Interviewer: The starting design is an antibody Fv with these heavy and light chains: VH: QVQLVQSGAEVKKPGSSVKVSCKASGGSFSNYDYHWVRQAPGQGLEWIGRIFLLPGEINYNQKFKGRATITADKSTSTAYMELSSLRSEDTAVYYCARGGHKFTPYLAYWGQGTLVTVSS VL: QIQLTQSPSSLSASVGDRVTITCSASSSVLFVYWYQQKPGKAPKAWIYYTSKLQSGVPSRFSGSGSGTDYTLTISSLQPEDFATYYCQQGFNKLFTFGGGTKVEIK

Its target is a putative structural component of a prophage from Escherichia coli: MTEADLYPHLAHLASGQAESSVSVQIDVYAGTVTQARQIRQDAREAIMLLAPGSVSEMQDYIPENRCYRATLEFQVTV

Predicted starting complex, target first:
């Protein structure tokens, strides 16, 4: 039972001459913080395909919808 | 197992509206996003928008903003798309699709499609 | 809004040929997703995360790419691969499909 929507979005874009680094944020949502953290961990494992740097994690609660959000933020060279 | 069953084909006149339904089974309805995608005869796929009840998100392709309204009814596990001010160019098969069971922004499951024909 | 341009729009090839379809994005995306659609049928999820095959997809299919340039390759074309293939991206919660590539078997 998947409780999440995980759509990457651009947190910050920095352009360089030969190589560009972008900051990406992935949000996951679940009814419990434990489920949200697990889905985020699965996302973290999947993005290893991109050789990400500067990986950070946070979570918060959305009271209006009574759901937890877990966030994965990282940088990739594109 | 996931199933998306859509309402039947419709024939509409220009200037009217159509509302297509998509009943979902095989999962917790609020925990997935539902998308609407259309395909005019002989043409490619065109994304209309999505709804994700758990975080309360609705997003639209700007082309359809103002004409398309996406809603959902948790009690019946049904997503809806309404398109107003219909034109002949809106003749298409309208698909609903559900996001994957993980954090992937791809359309893992598709309904059978609903043909909407707009003609005078 | 990110545009995806697929090339070619159609192709005809013989059984056993290597077929390559390209998908170019107007700006960098993280992943591209591929769908197979046969006439009269809904699209099927085919490749996700650029390179991962959906369950049941034959190993002759592969996907690759990064940044703005992505490909789908069929290493040895089979008659059942006649279909139209679409690429897709969902960056910033706004989905875009490529125009499609129709593959015909000769």
């Amino acid at each position: 039972m998947t409780e999440a929507d995980l759509y990457p979005h651009l947190a910050h874009l920095a352009s360089g001459q030969a190589e560009s680094s972008v900051s990406v944020q992935i949000d996951v949502y679940a009814g419990t913080v434990t489920q949200a953290r697990q889905i985020r961990q699965d996302a973290r494992e999947a993005i290893m395909l991109l050789a990400p740097g500067s990986v950070s994690e946070m979570q918060d609660y959305i009271p209006e919808n009574r759901c937890y959000r877990a966030t994965l933020e990282f940088q990739v060279t594109v | 197992q996931v199933q998306l069953v859509q309402s039947g084909a419709e024939v509409k006149k220009p200037g009217s509206s159509v509302k297509v339904s998509c009943k979902a089974s095989g999962g917790s309805f609020s925990n997935y996003d539902y998308h609407w995608v259309r395909q005019a005869p002989g043409q490619g796929l065109e994304w209309i928008g999505r709804i994700f009840l758990l975080p309360g998100e609705i997003n639209y392709n700007q082309k359809f903003k103002g004409r398309a309204t996406i809603t959902a009814d948790k009690s019946t596990s049904t997503a809806y798309m309404e398109l107003s001010s219909l034109r002949s160019e809106d003749t298409a098969v309208y698909y609903c699709a559900r996001g994957g069971h993980k954090f992937t922004p791809y359309l893992a499951y598709w309904g059978q499609g609903t043909l909407v024909t707009v003609s005078s | 809004q990110i545009q995806l341009t697929q090339s070619p729009s159609s192709l005809s090839a013989s059984v056993g040929d290597r077929v390559t379809i390209t998908c170019s994005a107007s700006s960098s995306v993280l992943f591209v997703y591929w769908y197979q659609q046969k006439p009269g049928k809904a699209p099927k999820a085919w490749i996700y995360y650029t390179s991962k095959l959906q369950s049941g997809v034959p190993s002759r299919f592969s996907g690759s790419g990064s940044g703005t340039d992505y490909t789908l390759t069929i290493s040895s074309l089979q008659p059942e691969d006649f279909a139209t293939y679409y690429c897709q991206q969902g960056f910033n919660k706004l989905f875009t499909f490529g125009g499609g590539t129709k593959v015909e078997i000769k």

How does it sit?

Designer: All structures and binding effects here come from a prediction model, not from laboratory measurement. Numbering runs sequentially along each chain.

Heavy CDR-H2 rests on target A4, D5, Y29, A30 and C67. CDR-H3, CDR-L1 and CDR-L2 cover the target's helical surface from D42 to L50, while CDR-L3 lies along target Y7 to L10. Target D5 forms a salt bridge with heavy R50 and sits near heavy D33 and E57.

Interviewer: The first trial pairs heavy F103I with light F91L. What happens?

Designer: Heavy F103, in CDR-H3, touches target L6, D42, A43 and A46; light F91, in CDR-L3, touches target P8 and L10. Predicted binding is weaker, with no reliable pose, so the start remains the working design. Smaller side chains may underfill either site.

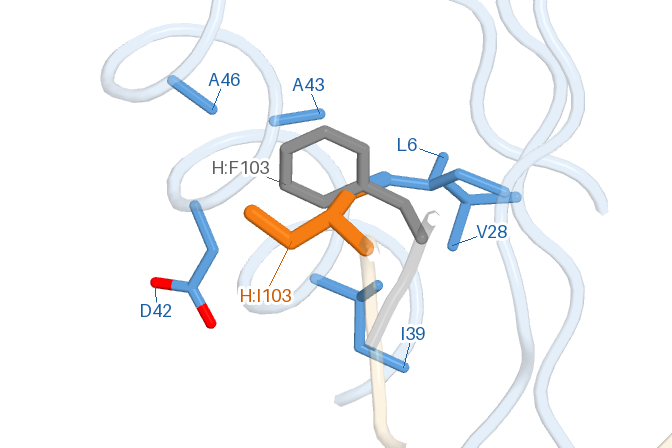
Heavy F103I near target D42, A43 and A46, with the old side chain gray, the new orange and target residues blue. Each close-up shows one of several predicted models, with close polar atoms joined by dashes; the text goes by what most predictions agree on, which may be fewer bonds.

Interviewer: What about heavy L54F?

Designer: This CDR-H2 leucine nestles against target Y29, A30 and C67. The variant underperforms badly in silico and cannot be placed confidently. A rigid ring is probably too bulky there.

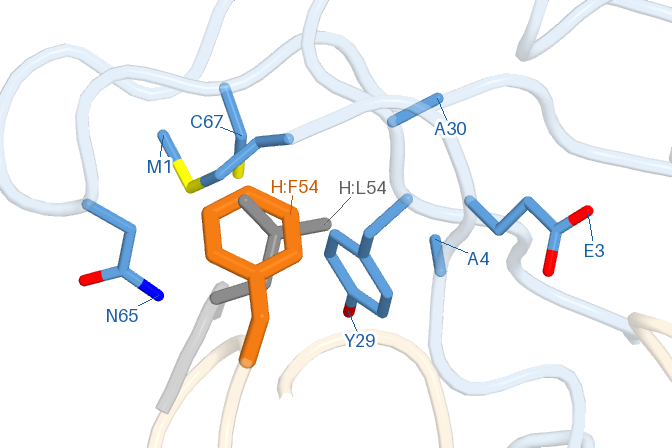
Heavy L54F near target Y29, A30 and C67.

Interviewer: And heavy H101Y?

Designer: This CDR-H3 histidine has no consistent contact. Predicted binding is essentially unchanged, so the mutation is not kept. Tyrosine reaches target E3, apparently adding little.

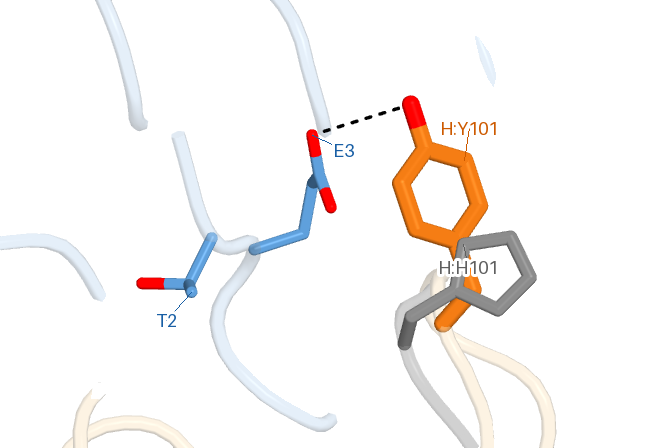
Heavy H101Y beside target T2 and E3.

Interviewer: What comes of heavy P105G with light F31H and N92R?

Designer: Heavy P105 rests on target Y7 and P8, and light F31, in CDR-L1, on target L50. Light N92 touches target H9 and hydrogen-bonds to the backbone of P8 and L10. Predicted binding is far weaker, and the pose is uncertain. A looser CDR-H3, lost hydrophobic contact or arginine's bulk could each be responsible.

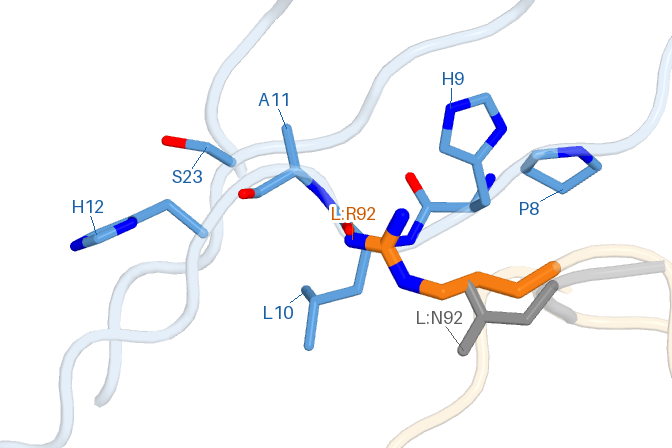
Light N92R, overlaid on the earlier pose, near target P8, H9 and L10.

Interviewer: How does heavy D33Q fare?

Designer: The aspartate, in CDR-H1, hydrogen-bonds to target Y7 and lies near target D5. The mutation is predicted to boost binding and enters the working design. Glutamine hydrogen-bonds to target D5, plausibly turning charge repulsion into attraction. Heavy F52 also trades target D5 for Y29, and heavy P105 leaves target Y7.

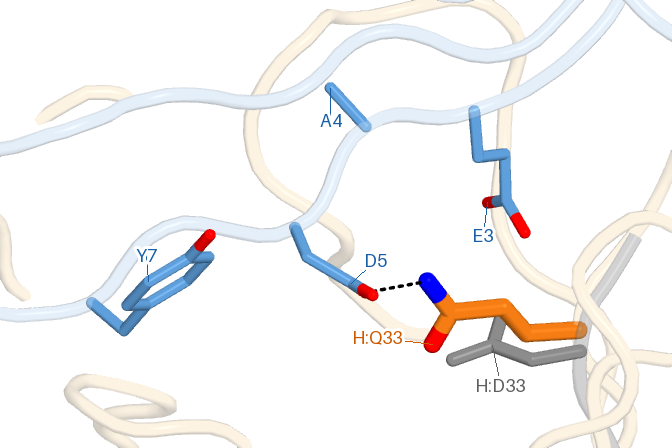
Heavy D33Q near target D5 and Y7.

Interviewer: Suppose heavy Q33D and F103I come with light N92S?

Designer: Heavy Q33 bonds to target D5, and light N92 now grazes target P8. Heavy F103 lies on target I26, A43 and A46, with a backbone hydrogen bond to A4. The combination underperforms in silico. Aspartate holds no contact, isoleucine meets target V28, I39 and A43, and serine brushes target H12 and L13. The lost hydrogen bonds may contribute.

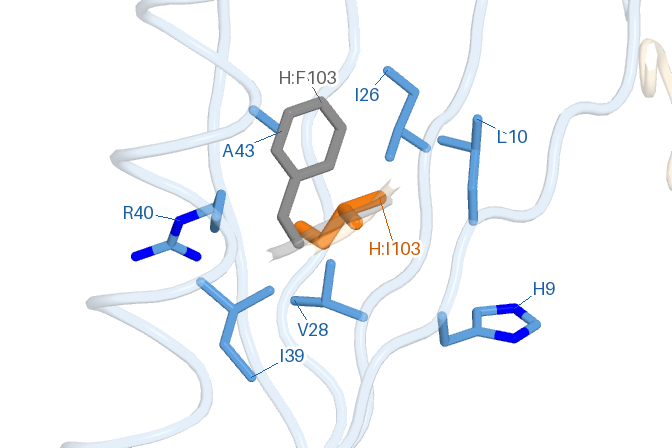
Heavy F103I among target V28, I39 and A43.

Interviewer: What about light F31I and K93Y?

Designer: Light F31 covers target I47 and L50, and light K93, in CDR-L3, leans on target Y7. The pair is predicted to diminish binding sharply, leaving no dependable pose. Isoleucine may fit the helical surface poorly, or tyrosine may crowd its neighbors.

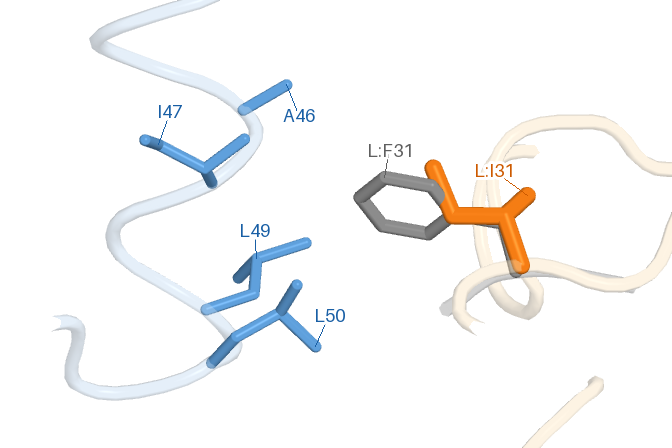
Light F31I, overlaid on the earlier pose, near target I47 and L50.

Interviewer: And heavy Q33W with light S28V?

Designer: The glutamine bonds to target D5; the CDR-L1 serine touches target V78. Predicted binding is weaker. Tryptophan only skims target E3 and D5, while valine stays on V78, so the missing hydrogen bond seems the likelier cause.

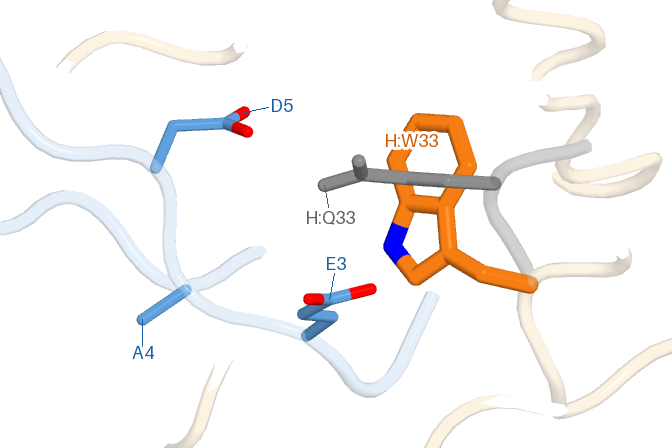
Heavy Q33W near target E3, A4 and D5.

Interviewer: How do heavy Y32S and light G90S compare?

Designer: Heavy Y32, in CDR-H1, rests on target E3, and light G90, in CDR-L3, grazes target L6. This variant outperforms the working design in silico, and both mutations stay. Heavy S32 just reaches target D5 and light S90 has no lasting contact, so the contacts don't explain the gain.

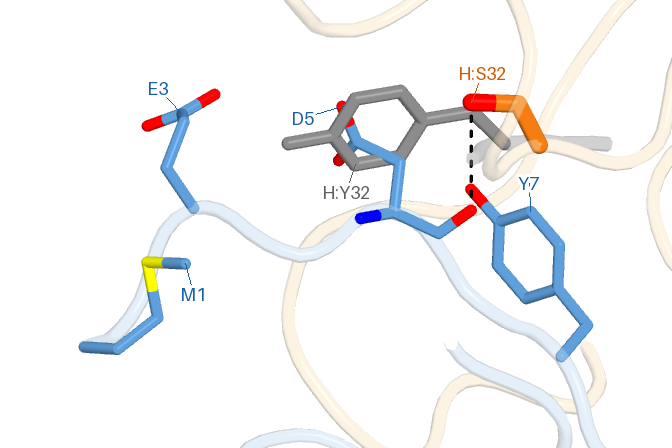
Heavy Y32S near target E3 and D5.

Interviewer: What happens with heavy S32Y, Q33D and F103I?

Designer: Heavy S32 brushes target D5, Q33 now lies against target Y7, and F103 contacts target P8, I26, D42, A43 and A46. Predicted binding is much weaker, with no trustworthy placement. Undoing two retained mutations while removing the ring may compound several losses.

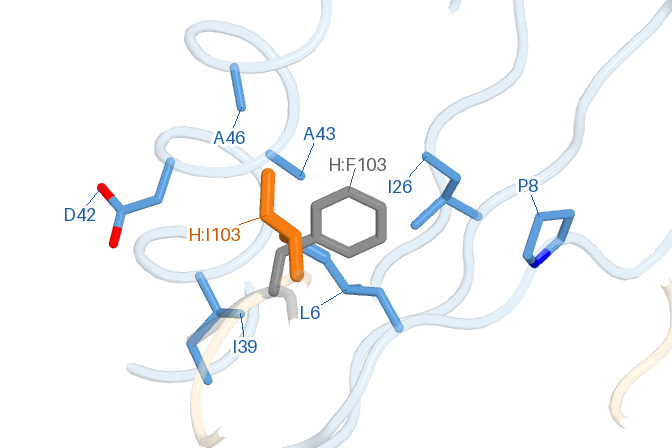
Heavy F103I near target I26, A43 and A46.

Interviewer: And light F31I alone?

Designer: The phenylalanine spans target A46, I47 and L50. Its replacement underperforms severely in silico, and the pose is unresolved. Hydrophobicity alone seems insufficient here: a broad, flat ring probably covers this surface as a branched chain cannot.

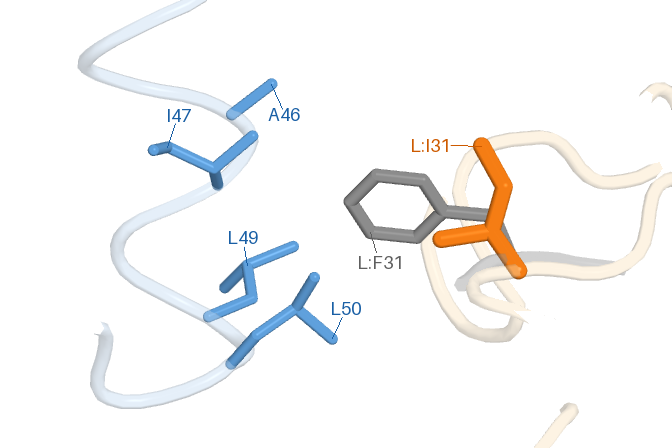
Light F31I, overlaid on the earlier pose, beside target A46, I47 and L50.

Interviewer: What of heavy Q33M with P55I?

Designer: Heavy Q33 touches target Y7, and heavy P55, in CDR-H2, touches target Y29. Together the mutations are predicted to diminish binding greatly, and no clear pose emerges. Methionine lacks glutamine's amide, and losing proline may unsettle the loop; the effects cannot be separated.

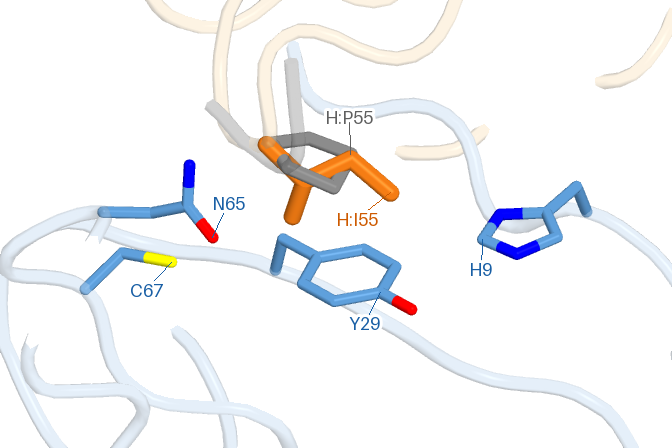
Heavy P55I, overlaid on the earlier pose, near target Y29 and C67.

Interviewer: How about heavy Q33D with F103P?

Designer: Again the glutamine lies on target Y7, and the ring among target P8, I26, D42, A43 and A46. Predicted binding is weaker. The pose shifts, with aspartate grazing target P8 and proline touching only target I39. Proline probably cannot fill the ring's space, and the returning negative charge may add to the cost.

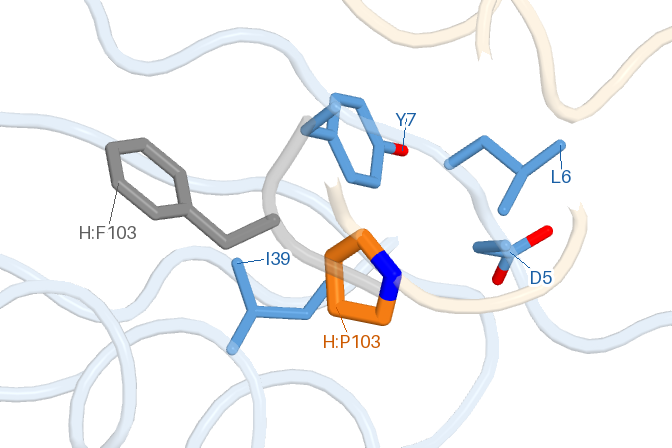
Heavy F103P near target I39, with the old binder overlaid on the new pose.

Interviewer: What does heavy T104V do?

Designer: This CDR-H3 threonine lightly touches target L6. Valine underperforms in silico and keeps no regular contact. The two are similar in size, so the hydroxyl may help shape the loop, though the contacts don't establish that.

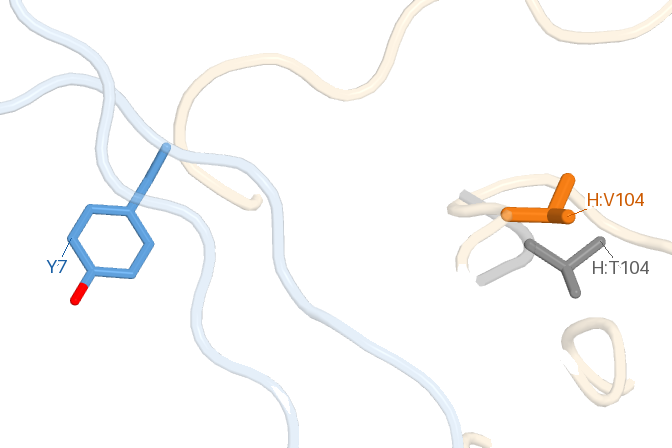
Heavy T104V near target Y7.

Interviewer: And heavy R50K and H101Y with light F95Y?

Designer: By now neither heavy R50, in CDR-H2, nor light F95, in CDR-L3, holds a contact, and heavy H101 skims target A4. Predicted binding is stronger, and all three join the working design. In a shifted pose, lysine forms a salt bridge with target D5, heavy Y101 meets target M1, and light Y95 has no consistent partner.

Hydrogen bonds also appear from heavy Q33 to target D5, from the heavy G99 backbone to target E3, and between the backbones of light K93 and target L6. Better pairing with the target's acidic N-terminal stretch may explain the gain, but no single mutation can take the credit.

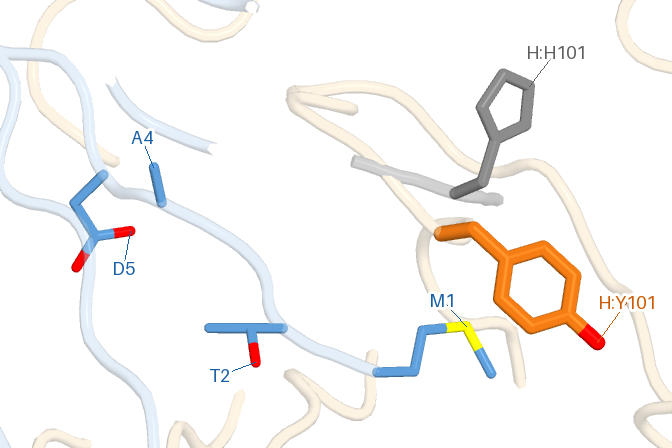
Heavy H101Y near target M1 and A4.

Interviewer: How does light L30Y fare?

Designer: This CDR-L1 leucine sits among target L6, V24, L50 and F74. Tyrosine is predicted to diminish binding steeply, with no settled pose. That hydrophobic hollow probably has little room for a larger ring with a polar tip.

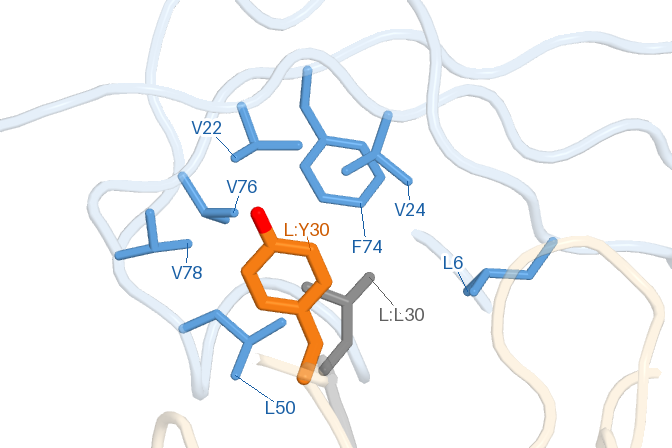
Light L30Y, overlaid on the earlier pose, among target V24, L50 and F74.

Interviewer: What about heavy R98N and F103Y with light F91E?

Designer: Heavy R98, in CDR-H3, brushes target M1 and E3. Heavy F103 contacts target A4, I26, D42, A43 and A46, and light F91 contacts target L6, Y7, P8 and V24. The variant underperforms by a wide margin in silico, and its placement is unreliable. Burying a charge or a hydroxyl against largely nonpolar surfaces could be costly.

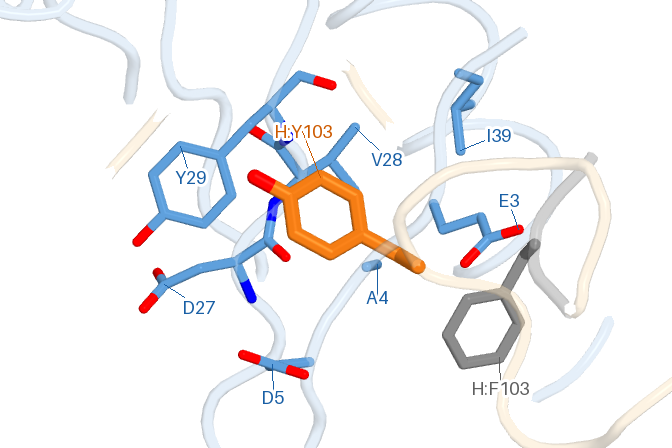
Heavy F103Y, overlaid on the earlier pose, near target A4, V28 and I39.

Interviewer: And heavy S32D and L53Q with light S28G?

Designer: Heavy S32 grazes target M1 and E3, heavy L53 in CDR-H2 has no stable contact, and light S28 touches target V78. The set is predicted to boost binding and is kept. Neither new heavy residue holds a contact, and glycine scarcely reaches target V78. Light F31 loses target L49, and light N92 loses a backbone bond to target L6. The contacts leave this gain unexplained.

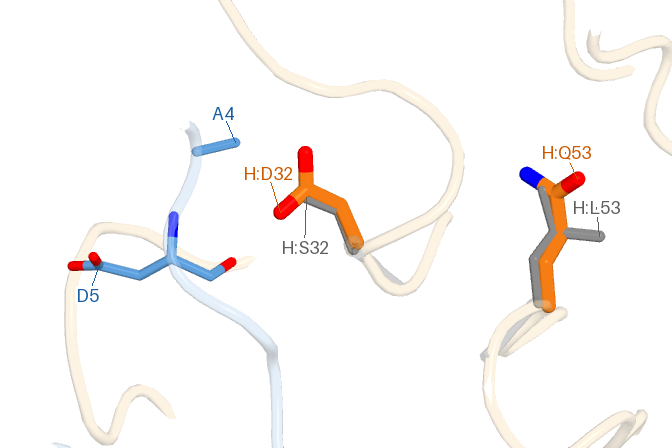
Heavy S32D and L53Q near target A4 and D5, with the old binder overlaid on the new pose.

Interviewer: Which design comes out best overall?

Designer: That last variant, whose predicted binding is far stronger than the start's, with a confidently modelled interface. It carries heavy Y32D, D33Q, R50K, L53Q and H101Y, plus light S28G, G90S and F95Y: VH: QVQLVQSGAEVKKPGSSVKVSCKASGGSFSNDQYHWVRQAPGQGLEWIGKIFQLPGEINYNQKFKGRATITADKSTSTAYMELSSLRSEDTAVYYCARGGYKFTPYLAYWGQGTLVTVSS VL: QIQLTQSPSSLSASVGDRVTITCSASSGVLFVYWYQQKPGKAPKAWIYYTSKLQSGVPSRFSGSGSGTDYTLTISSLQPEDFATYYCQQSFNKLYTFGGGTKVEIK

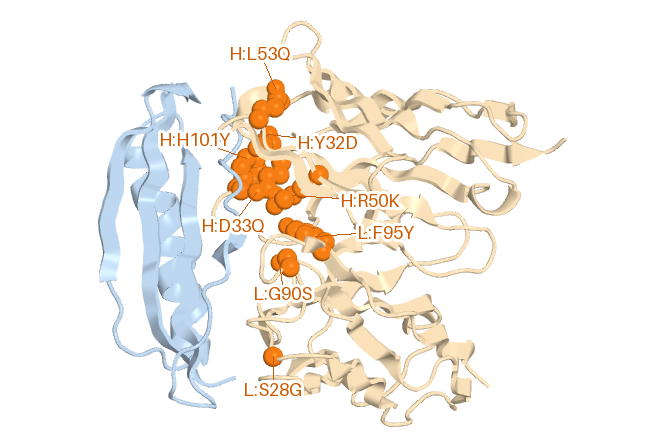
The final complex, with the target pale blue, the binder pale orange and side chains that differ from the start as orange spheres.

Interviewer: So what does this target want from a binder?

Designer: The predictions favor a closely fitted hydrophobic core. That means phenylalanine at heavy 103 against target I26, D42, A43 and A46, and at light 31 against target A46, I47 and L50. Leucine suits light 30, among target V24, L50 and F74, and heavy 54, against target Y29, A30 and C67. Around them, heavy F52 and P55 cover target Y29, heavy K102 meets target D42, and light Y49, K52 and F91 touch target A46, L49 and V24 respectively.

Near target D5, they favor neutral, polar glutamine over aspartate at heavy 33, although aspartate is tolerated at heavy 32. They disfavor aromatic replacements for the two leucines, isoleucine at light 31 and valine at heavy 104. Every variant replacing heavy F103 or light F91 also has weaker predicted binding, though those mutations always come with others.